The target is a transglycosylase SLT domain-containing protein from Acetobacteraceae. Its site is a broad surface of helices, short strands and loops, where hydrophobic patches alternate with exposed arginines. The binder is a 79-residue minibinder with three helices.

Target sequence: MPVTLLACMIASAQHYHIPPRVLPVIQKVEGGATGMVHPNGDGSADLGLMQVNTRWVLPLADTHHLPVPQVAARLVSDVCFNIEASAIIMRTYIDEAHGDVIRAIGYYHSHTPTLGAAYRRKVLNMATSMFANKK

Starting binder: QTFYLDPYDGSEEAKEKMPLVLNSVRTNYLIAKAHGYDDFEDYYRHKYYYYDDYDDYGEFSPEELERMIELFVGKNAKL

This is the structural model for those sequences.
Amino acid sequence: MPVTLLACMIASAQHYHIPPRVLPVIQKVEGGATGMVHPNGDGSADLGLMQVNTRWVLPLADTHHLPVPQVAARLVSDVCFNIEASAIIMRTYIDEAHGDVIRAIGYYHSHTPTLGAAYRRKVLNMATSMFANKK
Amino acid sequence: QTFYLDPYDGSEEAKEKMPLVLNSVRTNYLIAKAHGYDDFEDYYRHKYYYYDDYDDYGEFSPEELERMIELFVGKNAKL
């Protein structure tokens, strides 16, 4: 992972109190990249490095006091803005889950039980590949 | 289908494709409003409320759940 991306992930995770492996593993599971736009079947789209869904554009614009088109453009192209957005989203989901990080990871993909469960499986497999070594 | 966009390069591609992203934002808003919600995240969450009041991690064996916990929240869960 490029040093700049990792630095933004560490800073955002520290600021929003996200466990340090969450954002890197989600990025690998999502397979997002700067500039990427993935339209979904429900009319939403996933944007940029962390594949932040367009449903978050309005809440983020309100929180940051920024124009909607600026937030949308920055989610597509501004890697550290996108990473911070994903940390805000994960903080929101961890709080919704009353501190249950594992449940919140499923929420990053979907609140539908079967879809969230499948996502948690993908995350376990990816995290195992990335971090499971002898200690 | 998946595409790539630099919103700020001034290209004709950016001028064509950025409205698609903005339309997605507008579409999310309109769908939620049509169902009586203020935003799409609110709509999405309430749409599935009756399906998920109990999630016991049944997709994981006890060993898999323990590994998930150790990987993300254990004392050695660092970069």
């Amino acid at each position: 992972m490029p040093v700049t991306l990792l630095a933004c992930m560490i800073a955002s995770a520290q600021h929003y109190h996200i466990p340090p492996r969450v954002l890197p593993v989600i990025q690998k599971v999502e397979g997002g990249a700067t500039g990427m736009v993935h339209p979904n079947g429900d009319g939403s789209a996933d944007l940029g490095l962390m594949q932040v869904n367009t449903r978050w554009v309005l809440p983020l614009a309100d929180t940051h006091h920024l124009p909607v088109p600026q937030v949308a453009a920055r989610l597509v192209s501004d890697v550290c803005f996108n990473i911070e957005a994903s940390a805000i989203i994960m903080r929101t989901y961890i709080d919704e889950a009353h501190g249950d990080v594992i449940r919140a990871i499923g929420y990053y993909h979907s609140h539908t039980p079967t879809l969230g469960a499948a996502y948690r499986r993908k995350v376990l497999n990816m995290a195992t590949s990335m971090f499971a070594n002898k200690k | 289908q998946t595409f790539y966009l630099d919103p700020y390069d001034g290209s004709e591609e950016a001028k064509e494709k950025m409205p698609l992203v903005l339309n997605s934002v507008r579409t999310n808003y309109l769908i939620a409003k049509a169902h009586g919600y203020d935003d799409f995240e609110d709509y999405y969450r309430h749409k599935y409320y009756y399906y998920d009041d109990y999630d016991d991690y049944g997709e994981f064996s006890p060993e898999e759940l323990e590994r998930m916990i150790e990987l993300f929240v254990g004392k050695n869960a660092k970069l």

At the outset, the binder's N-terminal loop runs along target Gly35 to His38, and its first helix crosses target Thr54. The second helix faces target Arg55 and His111, the acidic loop after it meets target Arg103, Arg120 and Arg121, and the third helix lies against target Ile102, Leu124 and Ala127.

All structures and effects on binding described here come from computational prediction, with no laboratory measurement behind them. Each variant is made from, and compared with, the best design so far, called the template.

The first replacement, A77I, leaves predicted affinity about the same. Ala77, in the binder's C-terminal tail, rests against target Arg21, and the larger isoleucine also reaches Pro20. Nearby, however, binder Val73 and Leu79 lose touch with target Val101 and Phe131, which may cancel the gain. The starting design remains the template.

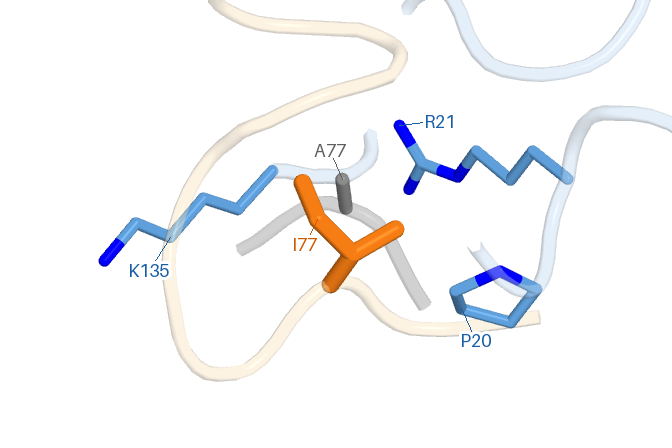
A77I beside target Pro20 and Arg21, with the old side chain in gray, the new one in orange and target residues in blue. Here and below, any dashes link polar atoms that lie close in one sampled model; the text goes by what most predictions agree on, which may be fewer bonds.

Y4W+F60Y+K78R makes no appreciable difference to predicted binding. The tryptophan keeps the N-terminal loop's contacts with target Gly35 and Met36 and adds Ala33. Binder Tyr60 trades packing on target Arg120, Arg121 and Leu124 for a hydrogen bond to Asn125, while binder Arg78 loses the backbone bond to target Arg21. Gains and losses may balance, and none of the three is kept.

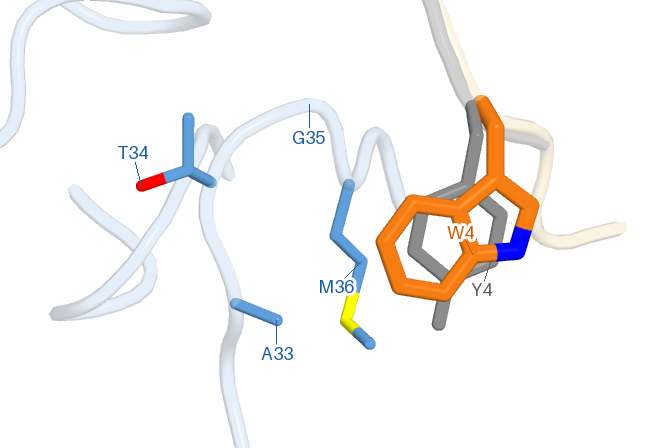
Y4W with target Ala33, Thr34, Gly35 and Met36.

With Y44Q, predicted affinity holds steady. Tyr44, in the binder's second helix, lies against target His111 and hydrogen-bonds to its backbone, whereas glutamine only brushes target Arg55. The tyrosine stays, although its contacts seem to contribute little in this setting.

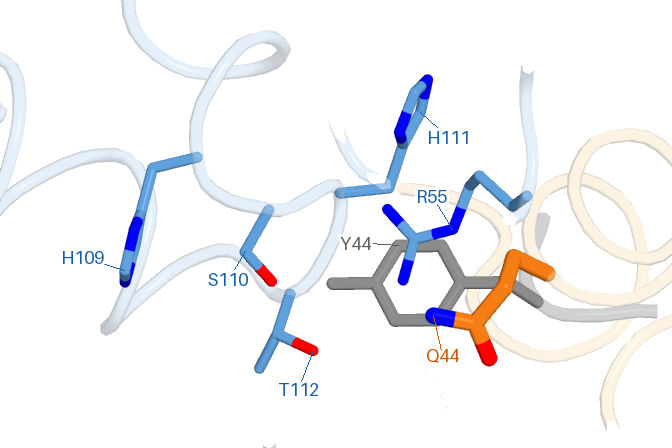
Y44Q between target Arg55 and the stretch around His111.

L65P is also predicted to leave binding essentially unchanged. Leu65, in the binder's third helix, only grazes target Ile102, and proline makes no lasting contact. Proline can distort a helix, and the preceding loop does lose the salt bridge from binder Glu59 to target Arg120, apparently at little cost. Leucine is retained.

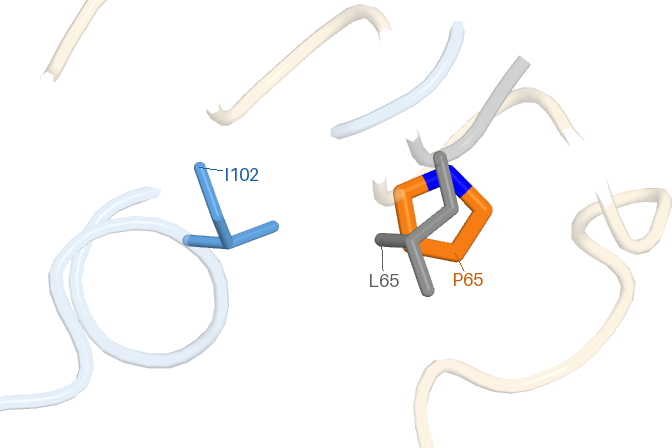
L65P near target Ile102.

Predicted affinity stays level with F40H. At the start of the binder's second helix, histidine leans on target Arg55 as phenylalanine does, so one flat ring seems to serve as well as the other. Binder Asn28 gains a hydrogen bond to that arginine's backbone, while binder Ser24 loses its bonds to target Ala45 and Thr54. The template is unchanged.

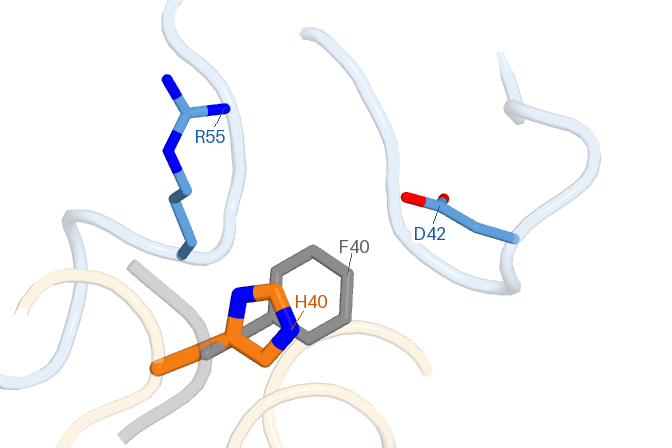
F40H with target Asp42 and Arg55.

Y8F has a neutral effect on predicted binding and is not carried forward. This residue in the binder's N-terminal loop touches target Ala73 with or without its hydroxyl, which suggests that the ring alone makes the contact.

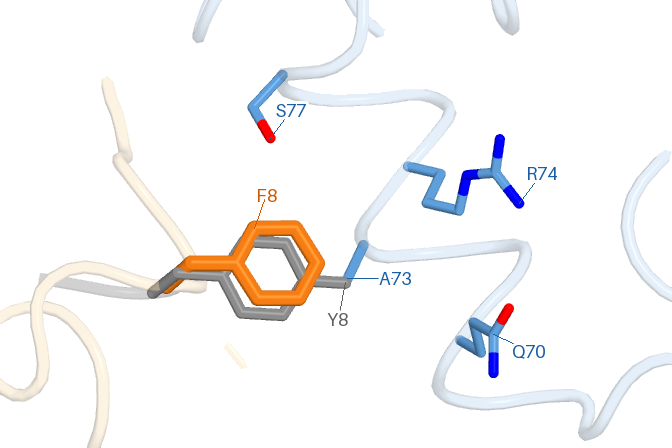
Y8F beside target Ala73 and Arg74.

F40P is predicted to strengthen binding. Where phenylalanine touches only target Arg55, proline also meets Leu58, and binder Asn28 settles against target Thr54. The changes in hydrogen bonding at binder Ser24 and Asn28 match those of the neutral histidine variant, so they are unlikely to explain the gain alone. More plausibly, the compact ring fits this patch better, and its restricted backbone suits the first turn of a helix. This variant becomes the template.

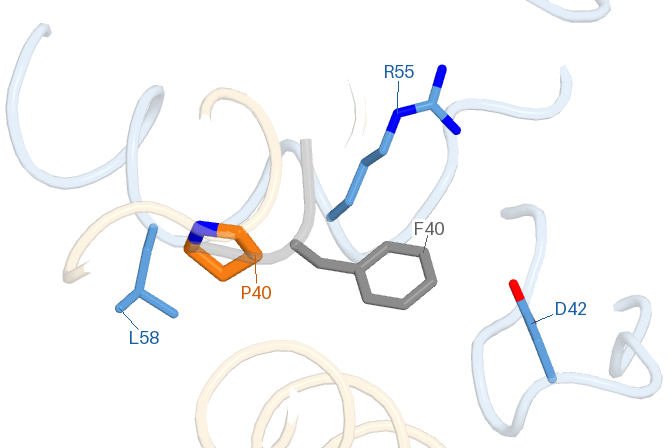
F40P with target Asp42, Arg55 and Leu58.

Predicted affinity falls with F3Q. Binder Phe3 pairs its backbone with target Val37 and packs against Val37 and Pro39. Glutamine holds none of this, and its neighbours Thr2 and Tyr4 come away from target Met36. Glutamine could form the same backbone bond in principle, so the ring's packing probably keeps the segment in position. Phe3 stays.

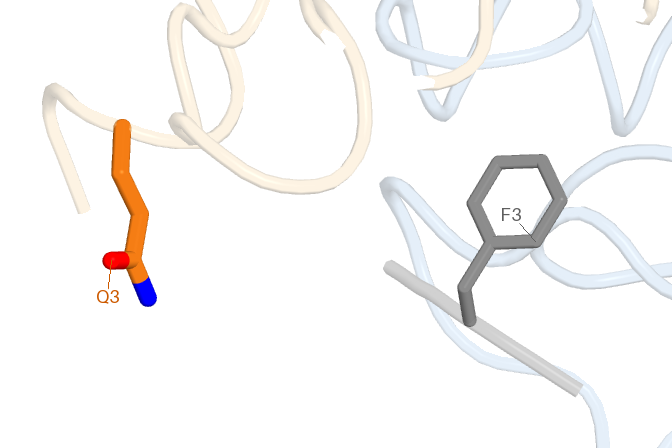
F3Q, with the old binder laid onto the new pose and no target residue close enough to be drawn.

R45K is predicted to weaken binding. In the binder's second helix, both arginine and lysine lie against target His111, and the variant even gains a salt bridge from binder Glu41 to target Arg55. The contacts do not explain the decline, and arginine is retained.

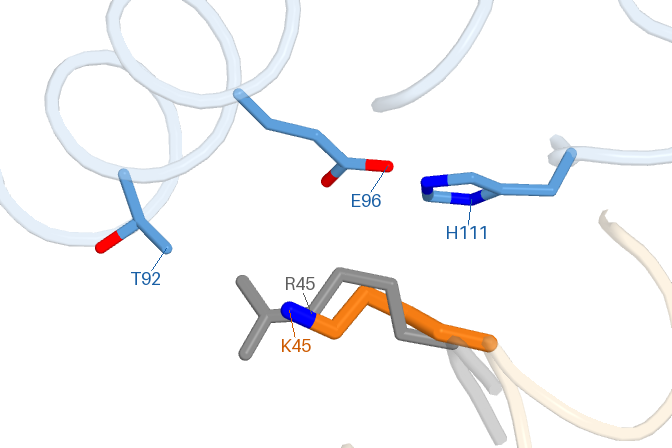
R45K among target Thr92, Glu96 and His111.

With P19A+Y48L+F72L, predicted affinity rises. Binder position 19, in the first helix, has no stable target contact before or after, and position 48, in the second, stays against target His111. In the third helix, Leu72 keeps target Arg21, Val25 and Ala127 but gives up Val22, Ile105 and Val123, while binder Met68 now reaches Ile105 and binder Leu71 reaches target Thr128. A smaller side chain may let this helix seat better, although the gain cannot be assigned to any one replacement. All three enter the template.

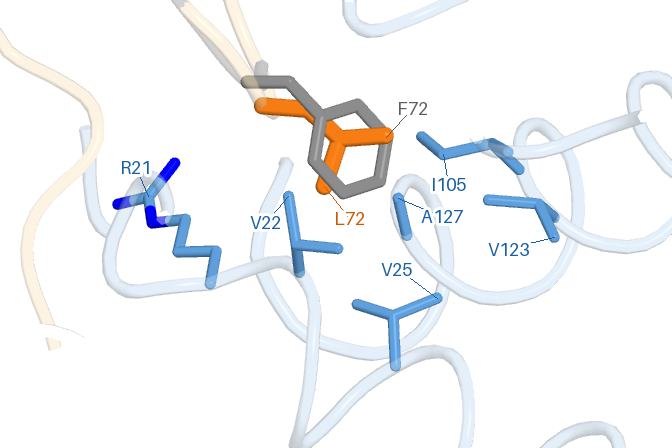
F72L surrounded by target Arg21, Val22, Val25, Ile105, Val123 and Ala127.

S24A+N28Y+D55S lowers predicted affinity. In the binder's first helix, Ser24 hydrogen-bonds to the backbone of target Gly43, and Asn28 to target Thr54 and the Arg55 backbone. Alanine and tyrosine keep some packing but none of these bonds. In the binder's acidic loop, Ser55 loses the aspartate's marginal contact with target Arg103. The missing hydrogen bonds are a likely cause, and the variant is set aside.

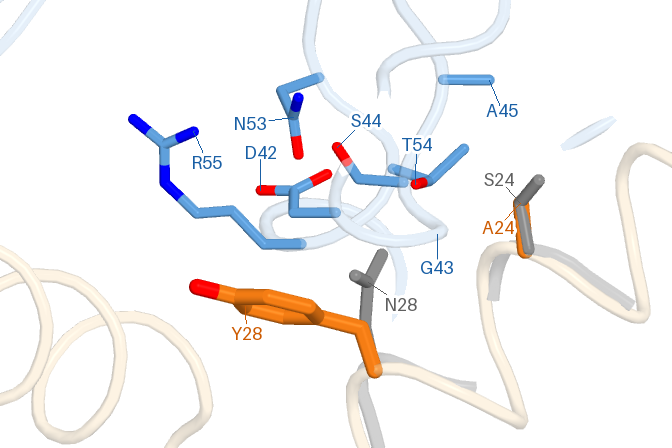
S24A and N28Y facing target Gly43, Ser44, Thr54 and Arg55.

L5G+E64F+I69Q is predicted to weaken binding greatly. Binder Leu5 bonds to the backbone of target Gly35 and covers Val37 and Val76, and flexible glycine loses all of that. In the binder's third helix, Phe64 still touches target Leu124 but cannot replace the salt bridge to Arg121, and polar Gln69 scarcely reaches target Ile102. Loosening two separate regions at once may explain the size of the drop. The template stands.

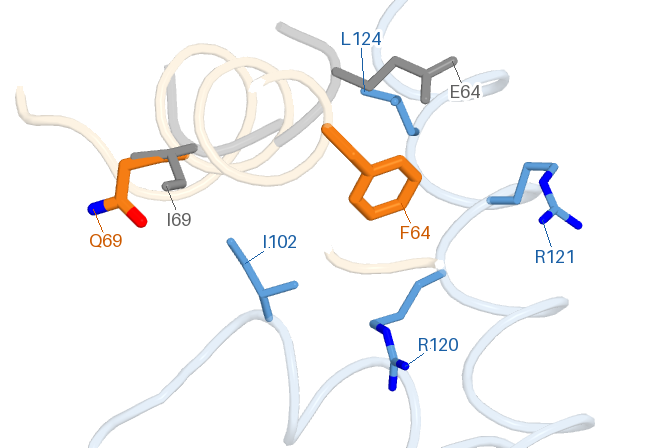
E64F and I69Q with target Ile102, Arg120, Arg121 and Leu124.

Y49R raises predicted affinity. Tyr49, in the binder's second helix, makes only glancing contact with target His111. Arginine instead lies against target Glu96 and forms a salt bridge with it, and binder Asp55 also packs against target Arg103. The benefit probably comes from giving a nearly idle position a long, positive side chain within reach of a carboxylate. Arg49 joins the template.

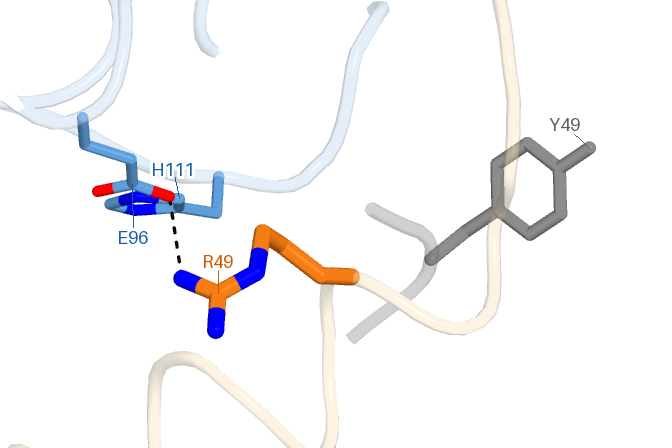
Y49R with target Glu96 and His111.

For E41Y+L48D+E59D, the prediction is weaker binding. Binder Tyr41 stays on target Trp56 and exchanges a hydrogen bond to Tyr93 for one to Glu96, which loses its salt bridge with binder Arg45. Binder Asp48 puts a charge against target His111 and Thr112. In the acidic loop, Asp59 loses the glutamate's hold on target Ala117, Arg120 and Arg121, perhaps because it is too short. Any of these could contribute, and none is kept.

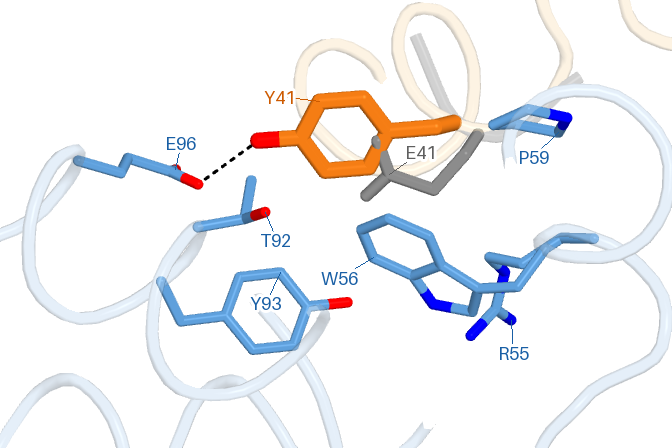
E41Y among target Arg55, Trp56, Thr92, Tyr93 and Glu96.

Predicted affinity drops with P40Y. Tyrosine keeps target Arg55 but not Leu58, and binder Asn28 and Asp39 lose their packing on target Thr54 and Pro59. Like phenylalanine and histidine, this aromatic residue fares worse than proline, supporting the idea that the start of the second helix suits something compact and rigid. Pro40 stays.

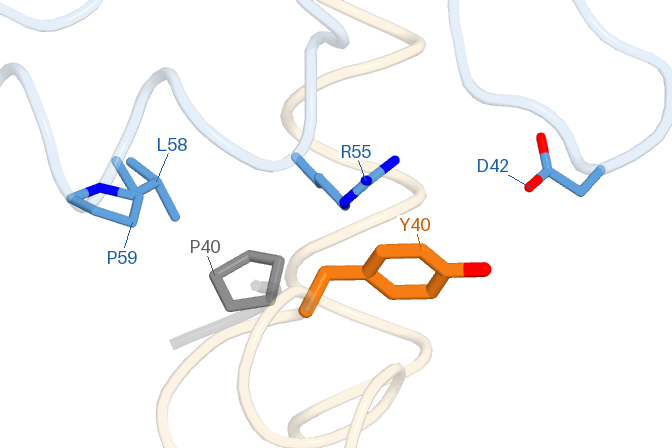
P40Y beside target Arg55, Leu58 and Pro59.

S24H+N28Q+R67M is predicted to weaken binding. Binder His24 and Gln28 preserve the hydrogen bonds of the smaller residues, with histidine adding packing on target Gly43 and Ala45 and glutamine a bond to target Asn53. In the third helix, Met67 rests on target Leu124, which the arginine only skims. The contacts offer no clear reason for the decline, and they show that a busier interface need not be a better one. The variant is dropped.

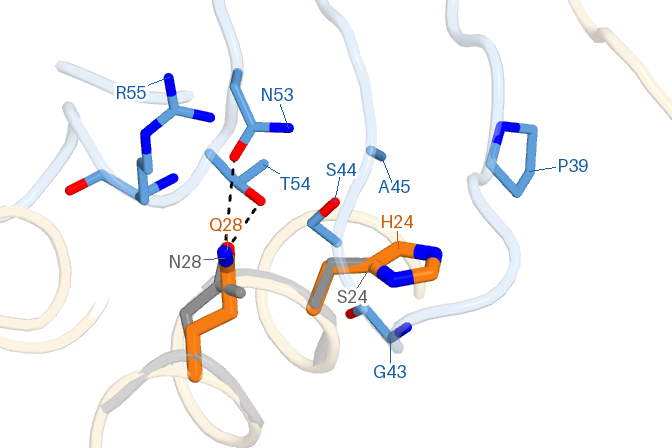
S24H and N28Q with target Gly43 to Ala45 and Asn53 to Arg55.

With F3I+P7I+V21M, predicted affinity falls sharply. In the template, binder Phe3 and the first helix's Val21 both lie against target Val37, while binder Pro7 sits on target Ala73, Val76 and Ser77. The variant cannot be placed reliably on the target, so its contacts are unknown. Reshaping these hydrophobic residues together may spoil the fit of the whole region, and the template is retained.

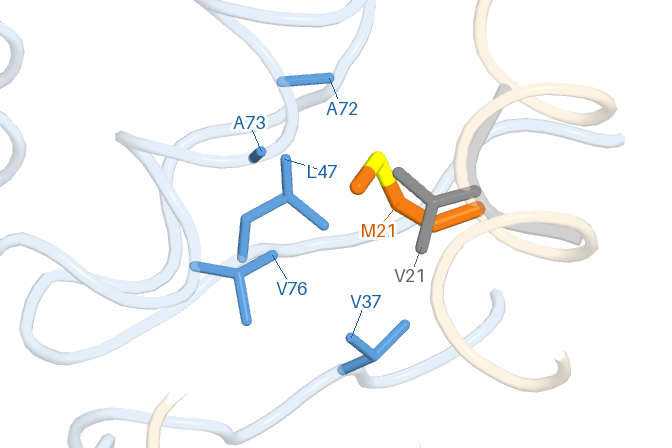
V21M near target Val37, Leu47 and Val76.

P7L+D53Y+D55Q brings a large loss of predicted affinity. Binder Leu7 keeps target Ala73 but loses Val76 and Ser77, and its neighbours Tyr4, Leu5 and Tyr8 each lose packing. In the binder's acidic loop, Tyr53 gains contact with target Arg103, but neutral Gln55 gives up the salt bridges to Arg103 and Arg120. A looser N-terminal loop and poorer charge pairing could both contribute. Nothing is carried forward.

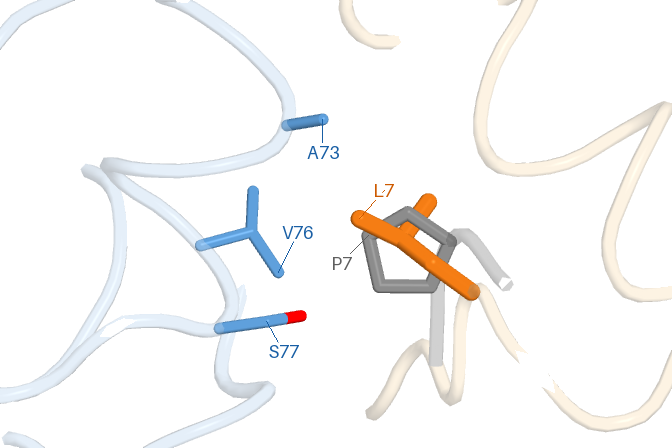
P7L against target Ala73, Val76 and Ser77.

L5F+Y54R+L71P is predicted to weaken binding. Binder Phe5 keeps the leucine's contacts, and loop position 54 has no stable partner either way. Binder Pro71 retains target Arg21, Ala127 and Thr128 but loses Phe131. Proline may strain the third helix, or the added arginine may be unwelcome near a basic surface, but this variant cannot separate those effects. The template stays as it is.

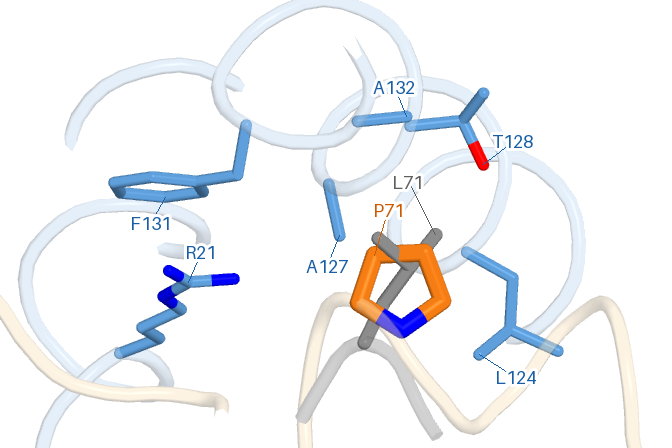
L71P with target Arg21, Ala127, Thr128 and Phe131.

The best design overall is therefore the starting binder with P19A+F40P+Y48L+Y49R+F72L. It is predicted to bind far more strongly than the start, and its interface is modelled with confidence.

Final binder: QTFYLDPYDGSEEAKEKMALVLNSVRTNYLIAKAHGYDDPEDYYRHKLRYYDDYDDYGEFSPEELERMIELLVGKNAKL

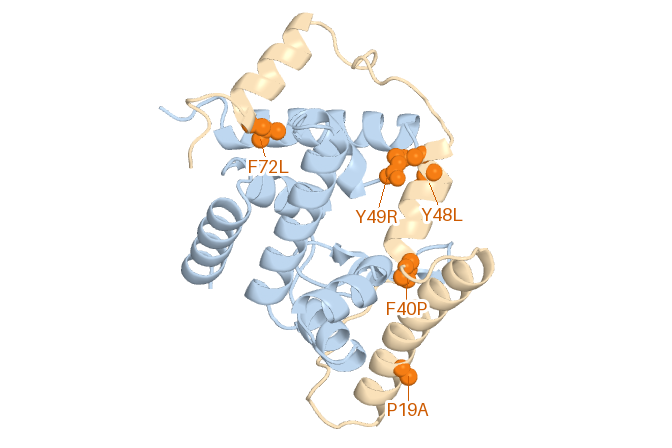
The whole final complex, with the target in pale blue, the binder in pale orange and the side chains that differ from the start as orange spheres.

For this target, the predictions favor an N-terminal loop that pairs its backbone with target Gly35 and Val37, supported by hydrophobic packing from binder Phe3, Leu5, Pro7 and Val21. Every large predicted loss includes a change in this group, though only Phe3 is tested alone. In the first helix, they favor the small polar Ser24 and Asn28 facing target Gly43 and Thr54, again on evidence from combined replacements.

The clearest preferences lie in the binder's second helix: proline at position 40 against target Arg55 and Leu58, arginine at 49 for target Glu96, and arginine over lysine at 45. Further along, the favored design answers target Arg103, Arg120 and Arg121 with binder Asp55, Glu59 and Glu64, and covers the adjoining hydrophobic surface with binder Met68, Ile69, Leu71 and Leu72. Binder positions 8, 44, 65 and 77 tolerate the replacements tried. The predictions argue against polar residues or glycine at the N-terminal anchors, aromatic rings at position 40, bulkier side chains at 24 and 28, and shortening or neutralizing the acidic residues that face the target's arginines.